Designing a minibinder against a Clostridiales recombinase

The site on this recombinase from Clostridiales bacterium posed a mixed chemical problem: a binder had to cover aliphatic and aromatic side chains spread over helices and strands, while accommodating the charged groups and exposed backbone among them. All structures and binding effects described here came from prediction, and none from experiment.

Target sequence: MGQFSPAISVNYTPAFTTVLADCELIRQTLCDTKALYAEMQQEQDEMAVVSELMQAHIKKNASVAQSQEAYAQEAERIEKRYNAALEHYTALETEKEKRMRKSKEIGAFITTLKKQPLTVPEWNERLWITLLDTATVQRDGKIVFRFKSGVDIIA

Starting binder, 67 residues: NDDDVEFNLDEFFNGDDDDDDDDDDDDEEALRKALDEIASKALAILLLASFFPDLDEEDLAAILEAR

Backbone model:
């Protein structure tokens, strides 16, 4: 069983405020929507450009004699381009909504931890003992903390 | 894991408790704070993964290591 020295957990139990700050950093990074808004704007601009292309294509067909087969093939290419942009925009919007919901859920969790600090500090030593598998010193002097979940954190 | 070198962190911090100058205490304090930050990262990852099981612990670790 994963029994570690109690000295590790006692000497290195982190401050509660530092744990909360790390949770907040995770929330901000995982749920950041700035890049999604930028990509959505790019797709909106693409859809606007493609809408203008279709309008010009329709006007050309009304003014210039051309094969109806060539007209239809070009209209299909323009329509596919528009639909690709719309599909990507819709996917980005869905991801944005997902991140916004998750941000609220994690934020509420952090708020709950702040309101009940006595509960959190008392469990720190038990969680530390339970979480850590091994600590390994690498040849360059870095320390790898391997956790029982399989996650490694390098110092 | 049998190839890994395990060490007692207490020995790292408390070994050589000779009369060190106060200047040397600043270096050991900085190291202790770095190790406390690692423990904080681990606890933050476990807390969030426990309450939000859809979160990937490797992604959470990568976020905190980029700091």
């Amino acid at each position: 069983m994963g029994q570690f020295s109690p000295a590790i957990s006692v000497n290195y139990t982190p401050a509660f405020t530092t744990v909360l700050a790390d949770c907040e950093l995770i929330r901000q990074t995982l749920c950041d929507t700035k890049a999604l808004y930028a990509e959505m704007q790019q797709e909106q601009d693409e859809m606007a450009v493609v809408s203008e292309l279709m309008q010009a294509h329709i006007k050309k067909n009304a003014s210039v004699a051309q094969s109806q087969e060539a007209y239809a093939q070009e209209a299909e290419r323009i329509e596919k381009r528009y639909n690709a942009a719309l599909e990507h925009y819709t996917a980005l919007e869905t991801e944005k909504e997902k991140r916004m919901r998750k941000s609220k859920e994690i934020g509420a969790f952090i708020t709950t931890l702040k309101k009940q600090p006595l509960t959190v500090p008392e469990w720190n030593e038990r969680l530390w003992i339970t979480l850590l598998d091994t600590a390994t010193v690498q040849r360059d002097g870095k320390i790898v903390f391997r956790f029982k979940s399989g996650v490694d954190i390098i110092a | 894991n049998d190839d890994d070198v395990e060490f007692n962190l207490d020995e790292f911090f408390n070994g050589d408790d000779d009369d060190d100058d106060d200047d040397d205490d600043d270096d050991e304090e900085a190291l202790r704070k770095a190790l406390d930050e690692i423990a904080s990262k681990a606890l933050a990852i476990l807390l969030l993964a426990s309450f939000f099981p859809d979160l990937d612990e490797e992604d959470l670790a990568a976020i905190l290591e980029a700091r």

The binder began with its long second helix across the site, a short strand against a target strand, and its third helix over the target's Leu25 and Ile26. Each variant was made from the working design, the best so far. All substitutions were in the binder.

1. Swapping in asparagine in place of Asp36 and alanine in place of Ser40 left predicted binding about the same. Ala40 still touched the target's Thr18 and Val19 but lacked serine's hydrogen bonds, including one to target Asp22. Asn36 bonded to the target backbone at Thr13 and Ala15, possibly compensating, and the pose shifted. Neither substitution was kept.

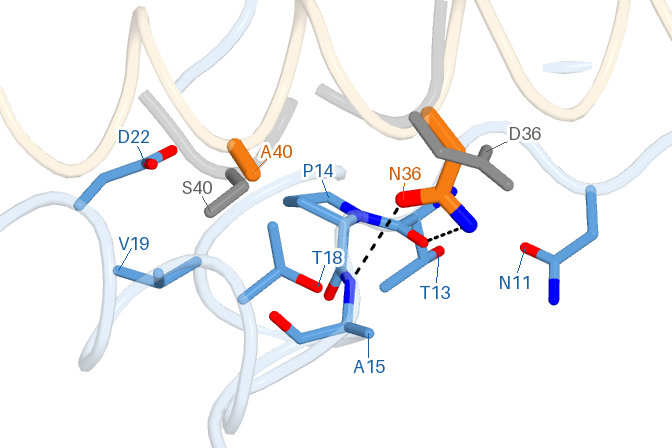
Alanine in place of Ser40 and asparagine in place of Asp36 near target Thr13, Ala15, Thr18 and Asp22, with old side chains gray, new ones orange and target residues blue. Here and below, any dashes link polar atoms that lie close in one sampled model; the text goes by what most predictions agree on, which may be fewer bonds.

2. When isoleucine was put in place of Leu31, predicted binding went up. In the second helix, leucine had made no steady contact, whereas isoleucine packed against the target's Ala135, Val137 and Phe145. Binder Leu9 also gained a backbone hydrogen bond with target Asp133. Branching nearer the backbone probably suited this hydrophobic strand surface. This became the working design.

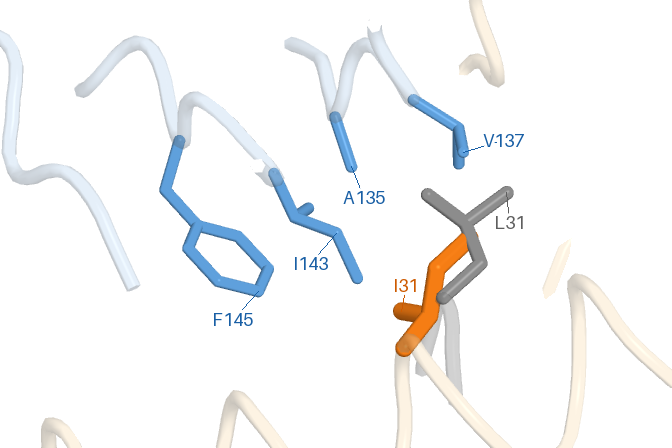
Isoleucine in place of Leu31 by target Ala135, Val137, Ile143 and Phe145, with the old binder laid onto the new pose.

3. The variant with lysine in place of Glu6 and leucine in place of Ile31 was predicted to bind less tightly than the working design. Position 31 lost its hydrophobic contacts, Lys6 left the target's Thr134, and the pose shifted, breaking the backbone pairing of binder Phe7 with target Ala135. This agreed with the earlier preference for isoleucine, although lysine may have contributed. The variant was dropped.

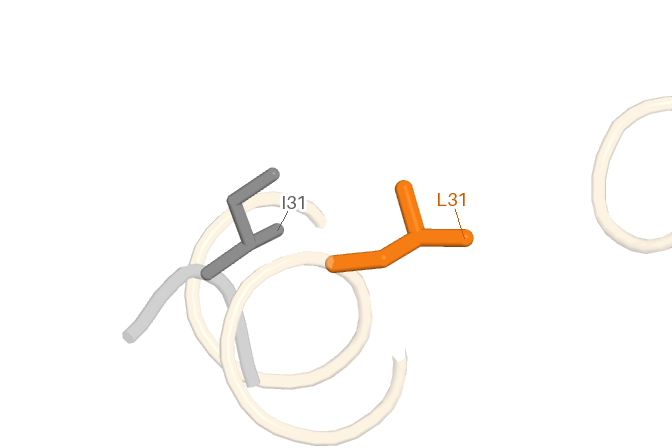
Leucine in place of Ile31, with the old binder laid onto the new pose and no target residue close enough to draw.

4. Versus the working design, the variant with methionine in place of Lys41 and glycine in place of Glu65 was predicted to be a far weaker binder. Both original residues had rested on the target's Ile153, and Glu65 had hydrogen-bonded to the backbone of target Ile154. Met41 lay against target Asp22 and Ile26 instead, while Gly65 made no steady contact. Losing this hold on the strand, perhaps with glycine loosening the third helix, could explain the drop. Both were discarded.

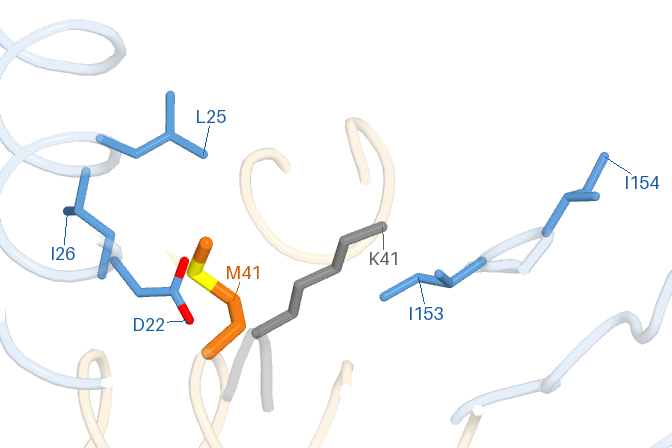
Methionine in place of Lys41 among target Asp22, Ile26, Ile153 and Ile154.

5. With arginine in place of Glu37 and tyrosine in place of Phe51, predicted binding was comparable. Position 37 only grazed the target's Ala155 with either charge, and tyrosine packed against target Phe109 as phenylalanine had. The added hydroxyl apparently made little difference, and the working design stood.

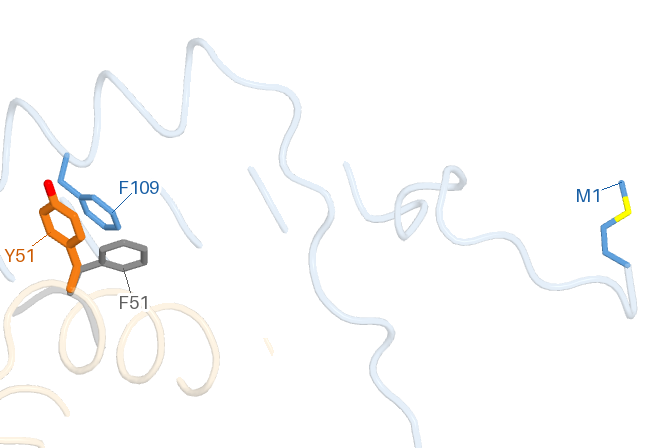
Tyrosine in place of Phe51 beside target Phe109.

6. The modelled interaction of the variant with glutamate in place of Asp10 and proline in place of Asp36 kept roughly the strength of the working design. Either acid at position 10 lay against the target's Ile129. Proline leaned on target Tyr12, which aspartate had hardly reached, but contacts lost elsewhere along the second helix may have offset this. Neither was adopted.

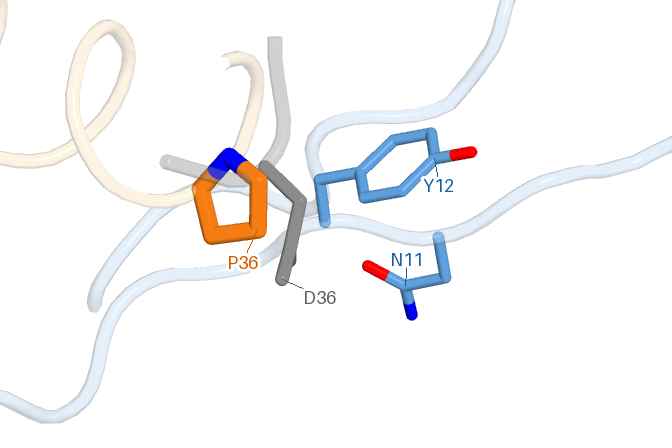
Proline in place of Asp36 near target Asn11 and Tyr12.

7. Introducing phenylalanine in place of Asn14 and glutamate in place of Leu46 gave a binder predicted to match the working design. The new ring on the first helix covered the target's Glu125, Arg126 and Ile129, where asparagine had scarcely touched. Leu46 had made no steady contact, and glutamate only brushed target Leu131. The extra packing brought no evident net benefit, and neither substitution was retained.

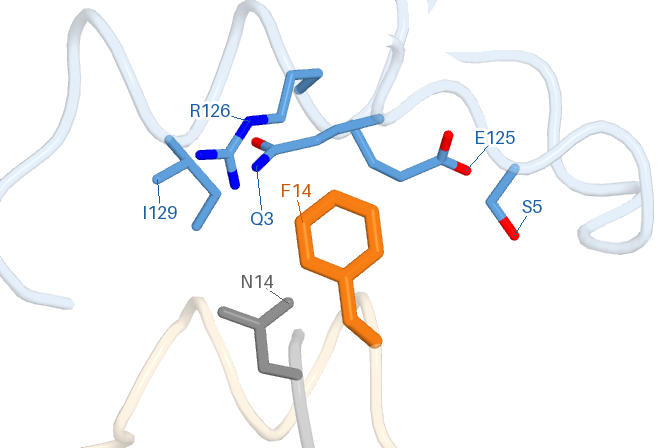
Phenylalanine in place of Asn14 near target Glu125, Arg126 and Ile129.

8. When valine was put in place of Ile38, predicted binding went down. From the second helix, isoleucine had reached the target's Trp128, Phe145, Phe147, Ile153 and Ala155. Valine, one carbon smaller, held none of them steadily, and binder Leu9 lost its backbone bond to target Asp133. This hydrophobic cluster seemed to need the longer reach, so Ile38 stayed.

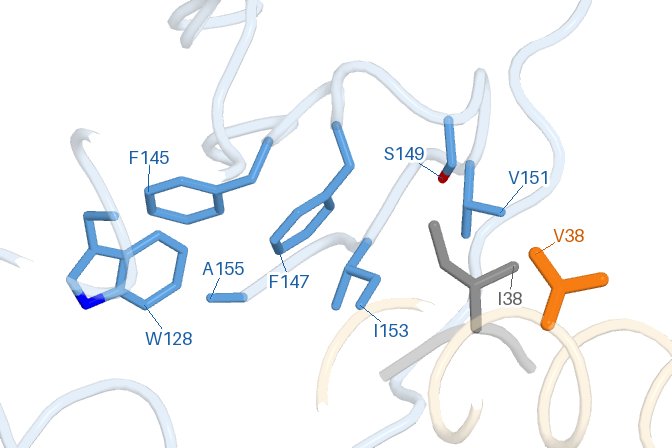
Valine in place of Ile38 among target Trp128, Phe145, Phe147, Ile153 and Ala155.

9. The complex formed with leucine in place of Asp27 was predicted to be about as tight as that of the working design. Both side chains, in the second helix, merely skimmed the target's Val137, so leucine probably had little to bury against. Binder Leu9 lost some strand contacts without an apparent penalty. Asp27 remained.

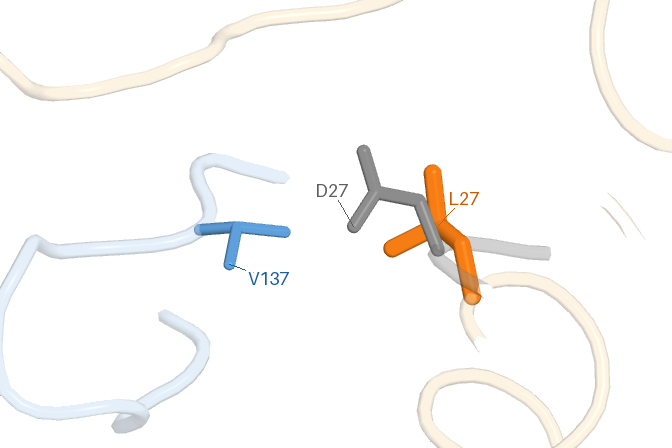
Leucine in place of Asp27 near target Val137.

10. Against the working design, the variant with serine in place of Asn8 and leucine in place of Phe52 was predicted to be much the weaker binder. Position 8, in the strand, was marginal either way. In the loop after the second helix, Leu52 kept the target's Glu105 and Ile106 but lost target Phe109, and binder Asp54 lost its salt bridge to target Lys102. The missing aromatic ring was the likelier cause, though it was not tested alone. Both were set aside.

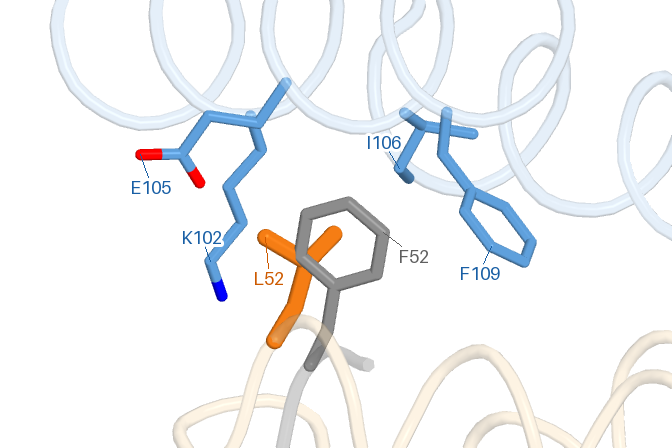
Leucine in place of Phe52 by target Lys102, Glu105, Ile106 and Phe109.

11. With valine in place of Ile63 and asparagine in place of Glu65, both in the third helix, predicted binding was better. Valine preserved the packing on the target's Leu25, Ile26, Thr29 and Leu30. Asparagine kept the hydrogen bond to the backbone of target Ile154 and added one to that of target Asp152. An amide can both donate and accept hydrogen bonds, which plausibly suited the exposed strand, but the individual effects were not separated. Both entered the working design.

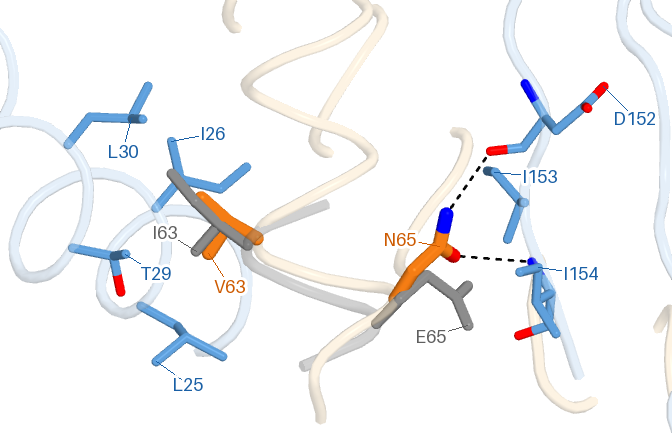
Valine in place of Ile63 and asparagine in place of Glu65, with target Leu25, Ile26, Thr29, Leu30 and Asp152 to Ile154.

12. The modelled interaction of the variant with methionine in place of Leu9 and arginine in place of Lys41 gained strength over the working design. In the first helix, Met9 reproduced leucine's contacts with the target's Leu132 to Ala135. Arg41 retained a bond from its backbone to target Asp22 and traded packing on target Ile153 for a hydrogen bond to the neighbouring Ile154 backbone. Arginine's long, donor-rich side chain may have helped, although methionine could share the credit. Both were carried forward.

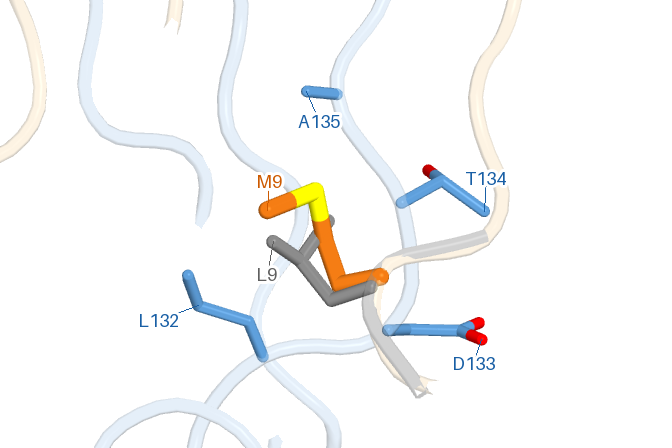
Methionine in place of Leu9 along target Leu132 to Ala135.

13. Swapping in leucine in place of Arg32 and phenylalanine in place of Ala42 gave a weaker predicted binder. Leu32 touched the target's Ile8 but gave up a salt bridge to target Glu125. Ala42 had sat against target Trp123, Trp128 and Phe147; the larger ring reached target Leu131 and Ile153 but lost Trp128, and its neighbours lost contacts too. Crowding, the missing salt bridge or both could have been responsible. Neither was kept.

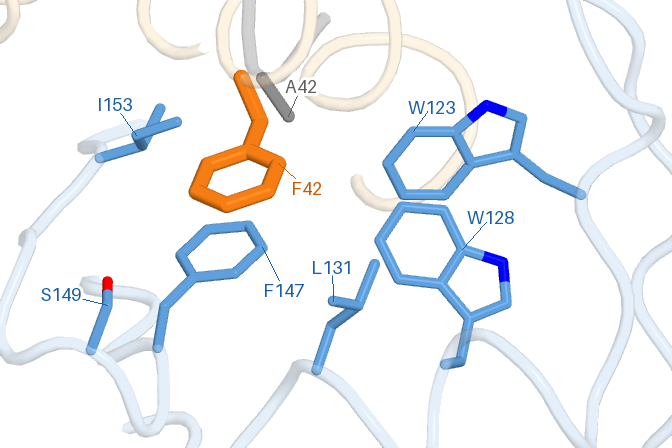
Phenylalanine in place of Ala42 among target Trp123, Trp128, Leu131, Phe147 and Ile153.

14. When proline in place of Asp36 and glutamate in place of Leu43 were applied, predicted binding stayed about flat. Pro36 packed against the target's Val10 as well as Tyr12. Glu43 retained leucine's contacts with target Val19, Val120 and Trp123 and hydrogen-bonded to the tryptophan, which may have paid for placing a charge there. The working design was unchanged.

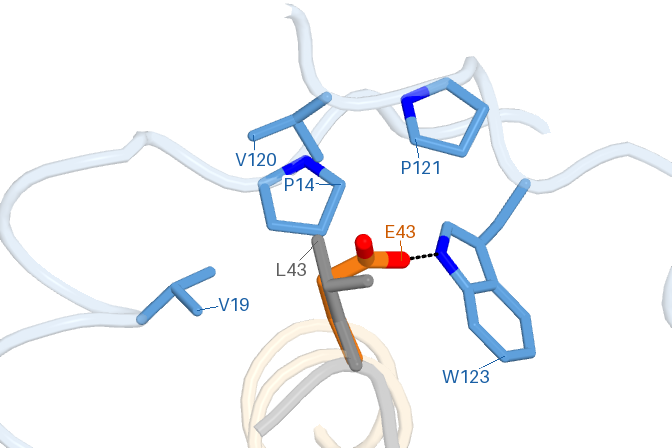
Glutamate in place of Leu43 near target Val19, Val120, Pro121 and Trp123.

15. The variant with arginine in place of Ser40 and phenylalanine in place of Ala42 was predicted to bind far less tightly. Arg40 abandoned the target's Thr18, Val19 and Asp22 for Ala15, while Phe42 lost alanine's aromatic partners. Binder residues 35, 36 and 39 also came off target Tyr12. The bulky pair probably kept the helix from seating closely, and both were discarded.

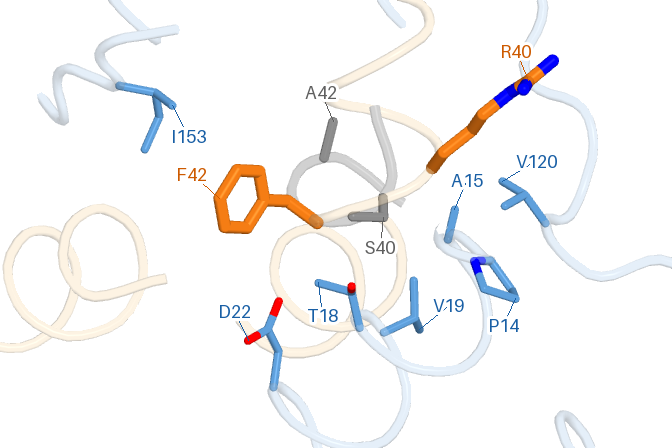
Arginine in place of Ser40 and phenylalanine in place of Ala42 near target Ala15, Thr18, Val19, Asp22 and Ile153.

16. Versus the working design, the variant with alanine in place of Ile31 and arginine in place of Leu35 was predicted to be a far weaker binder. Ile31 had covered the target's Ala135, Val137, Ile143 and Phe145, and Leu35 its Tyr12, Trp128 and Phe145. Neither replacement made steady contact, the pose shifted, and binder Met9 lost its bond to target Asp133. Alanine was presumably too short and arginine too polar for this surface, though their effects could not be separated. Neither was adopted.

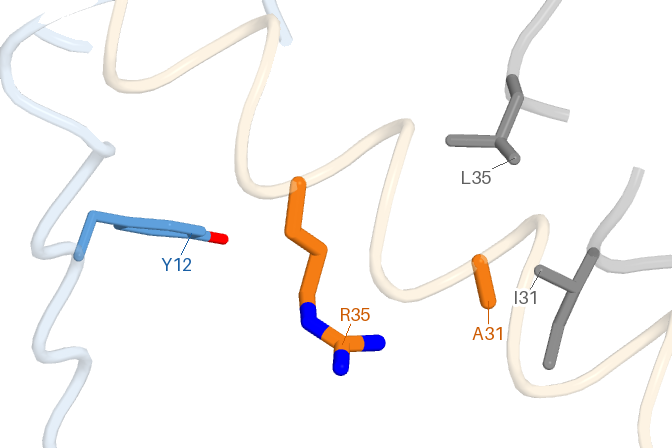
Alanine in place of Ile31 and arginine in place of Leu35 near target Tyr12, with the old binder laid onto the new pose.

The best design overall was variant 12, which carried Met9, Ile31, Arg41, Val63 and Asn65. It was predicted to bind far better than the start, with a confidently modelled interface.

Final binder: NDDDVEFNMDEFFNGDDDDDDDDDDDDEEAIRKALDEIASRALAILLLASFFPDLDEEDLAAVLNAR

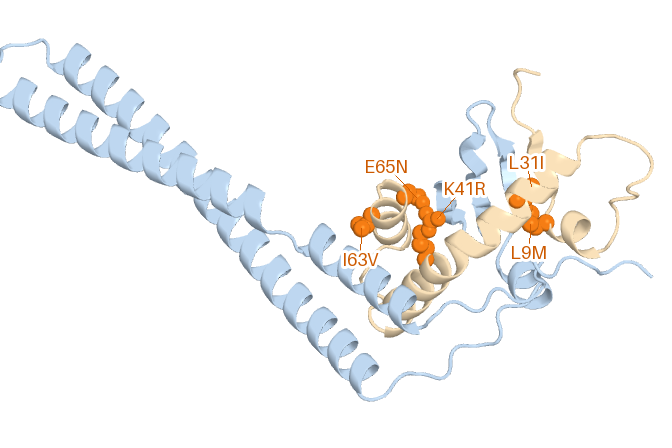
The final complex, with the target pale blue, the binder pale orange and side chains that differ from the start as orange spheres.

The predictions favored a closely fitted hydrophobic face on the second helix, over the target's Trp128, Phe145 and nearby strands. The clearest preferences were isoleucine over leucine at binder position 31 and over valine at 38. Evidence from paired substitutions also favored leucine at 35, small residues at 40 and 42, and an aromatic ring at 52 against target Phe109.

Around this core, the favored design paired its backbone with the target strand from Asp133 to Val137 and packed aliphatic side chains from its third helix on target Ile26. It offered hydrogen-bond donors at 41 and 65 to the target backbone around Ile154, and salt bridges from Arg32, Asp54 and Arg67 to target Glu125, Lys102 and Asp22, respectively. Binder positions 10, 14, 27, 36, 37, 43, 46 and 51 tolerated the changes tried without a predicted gain. The predictions argued against shortening the core side chains, adding charge at 35 or bulk at 40 and 42, and stripping the polar groups from 41 and 65 together.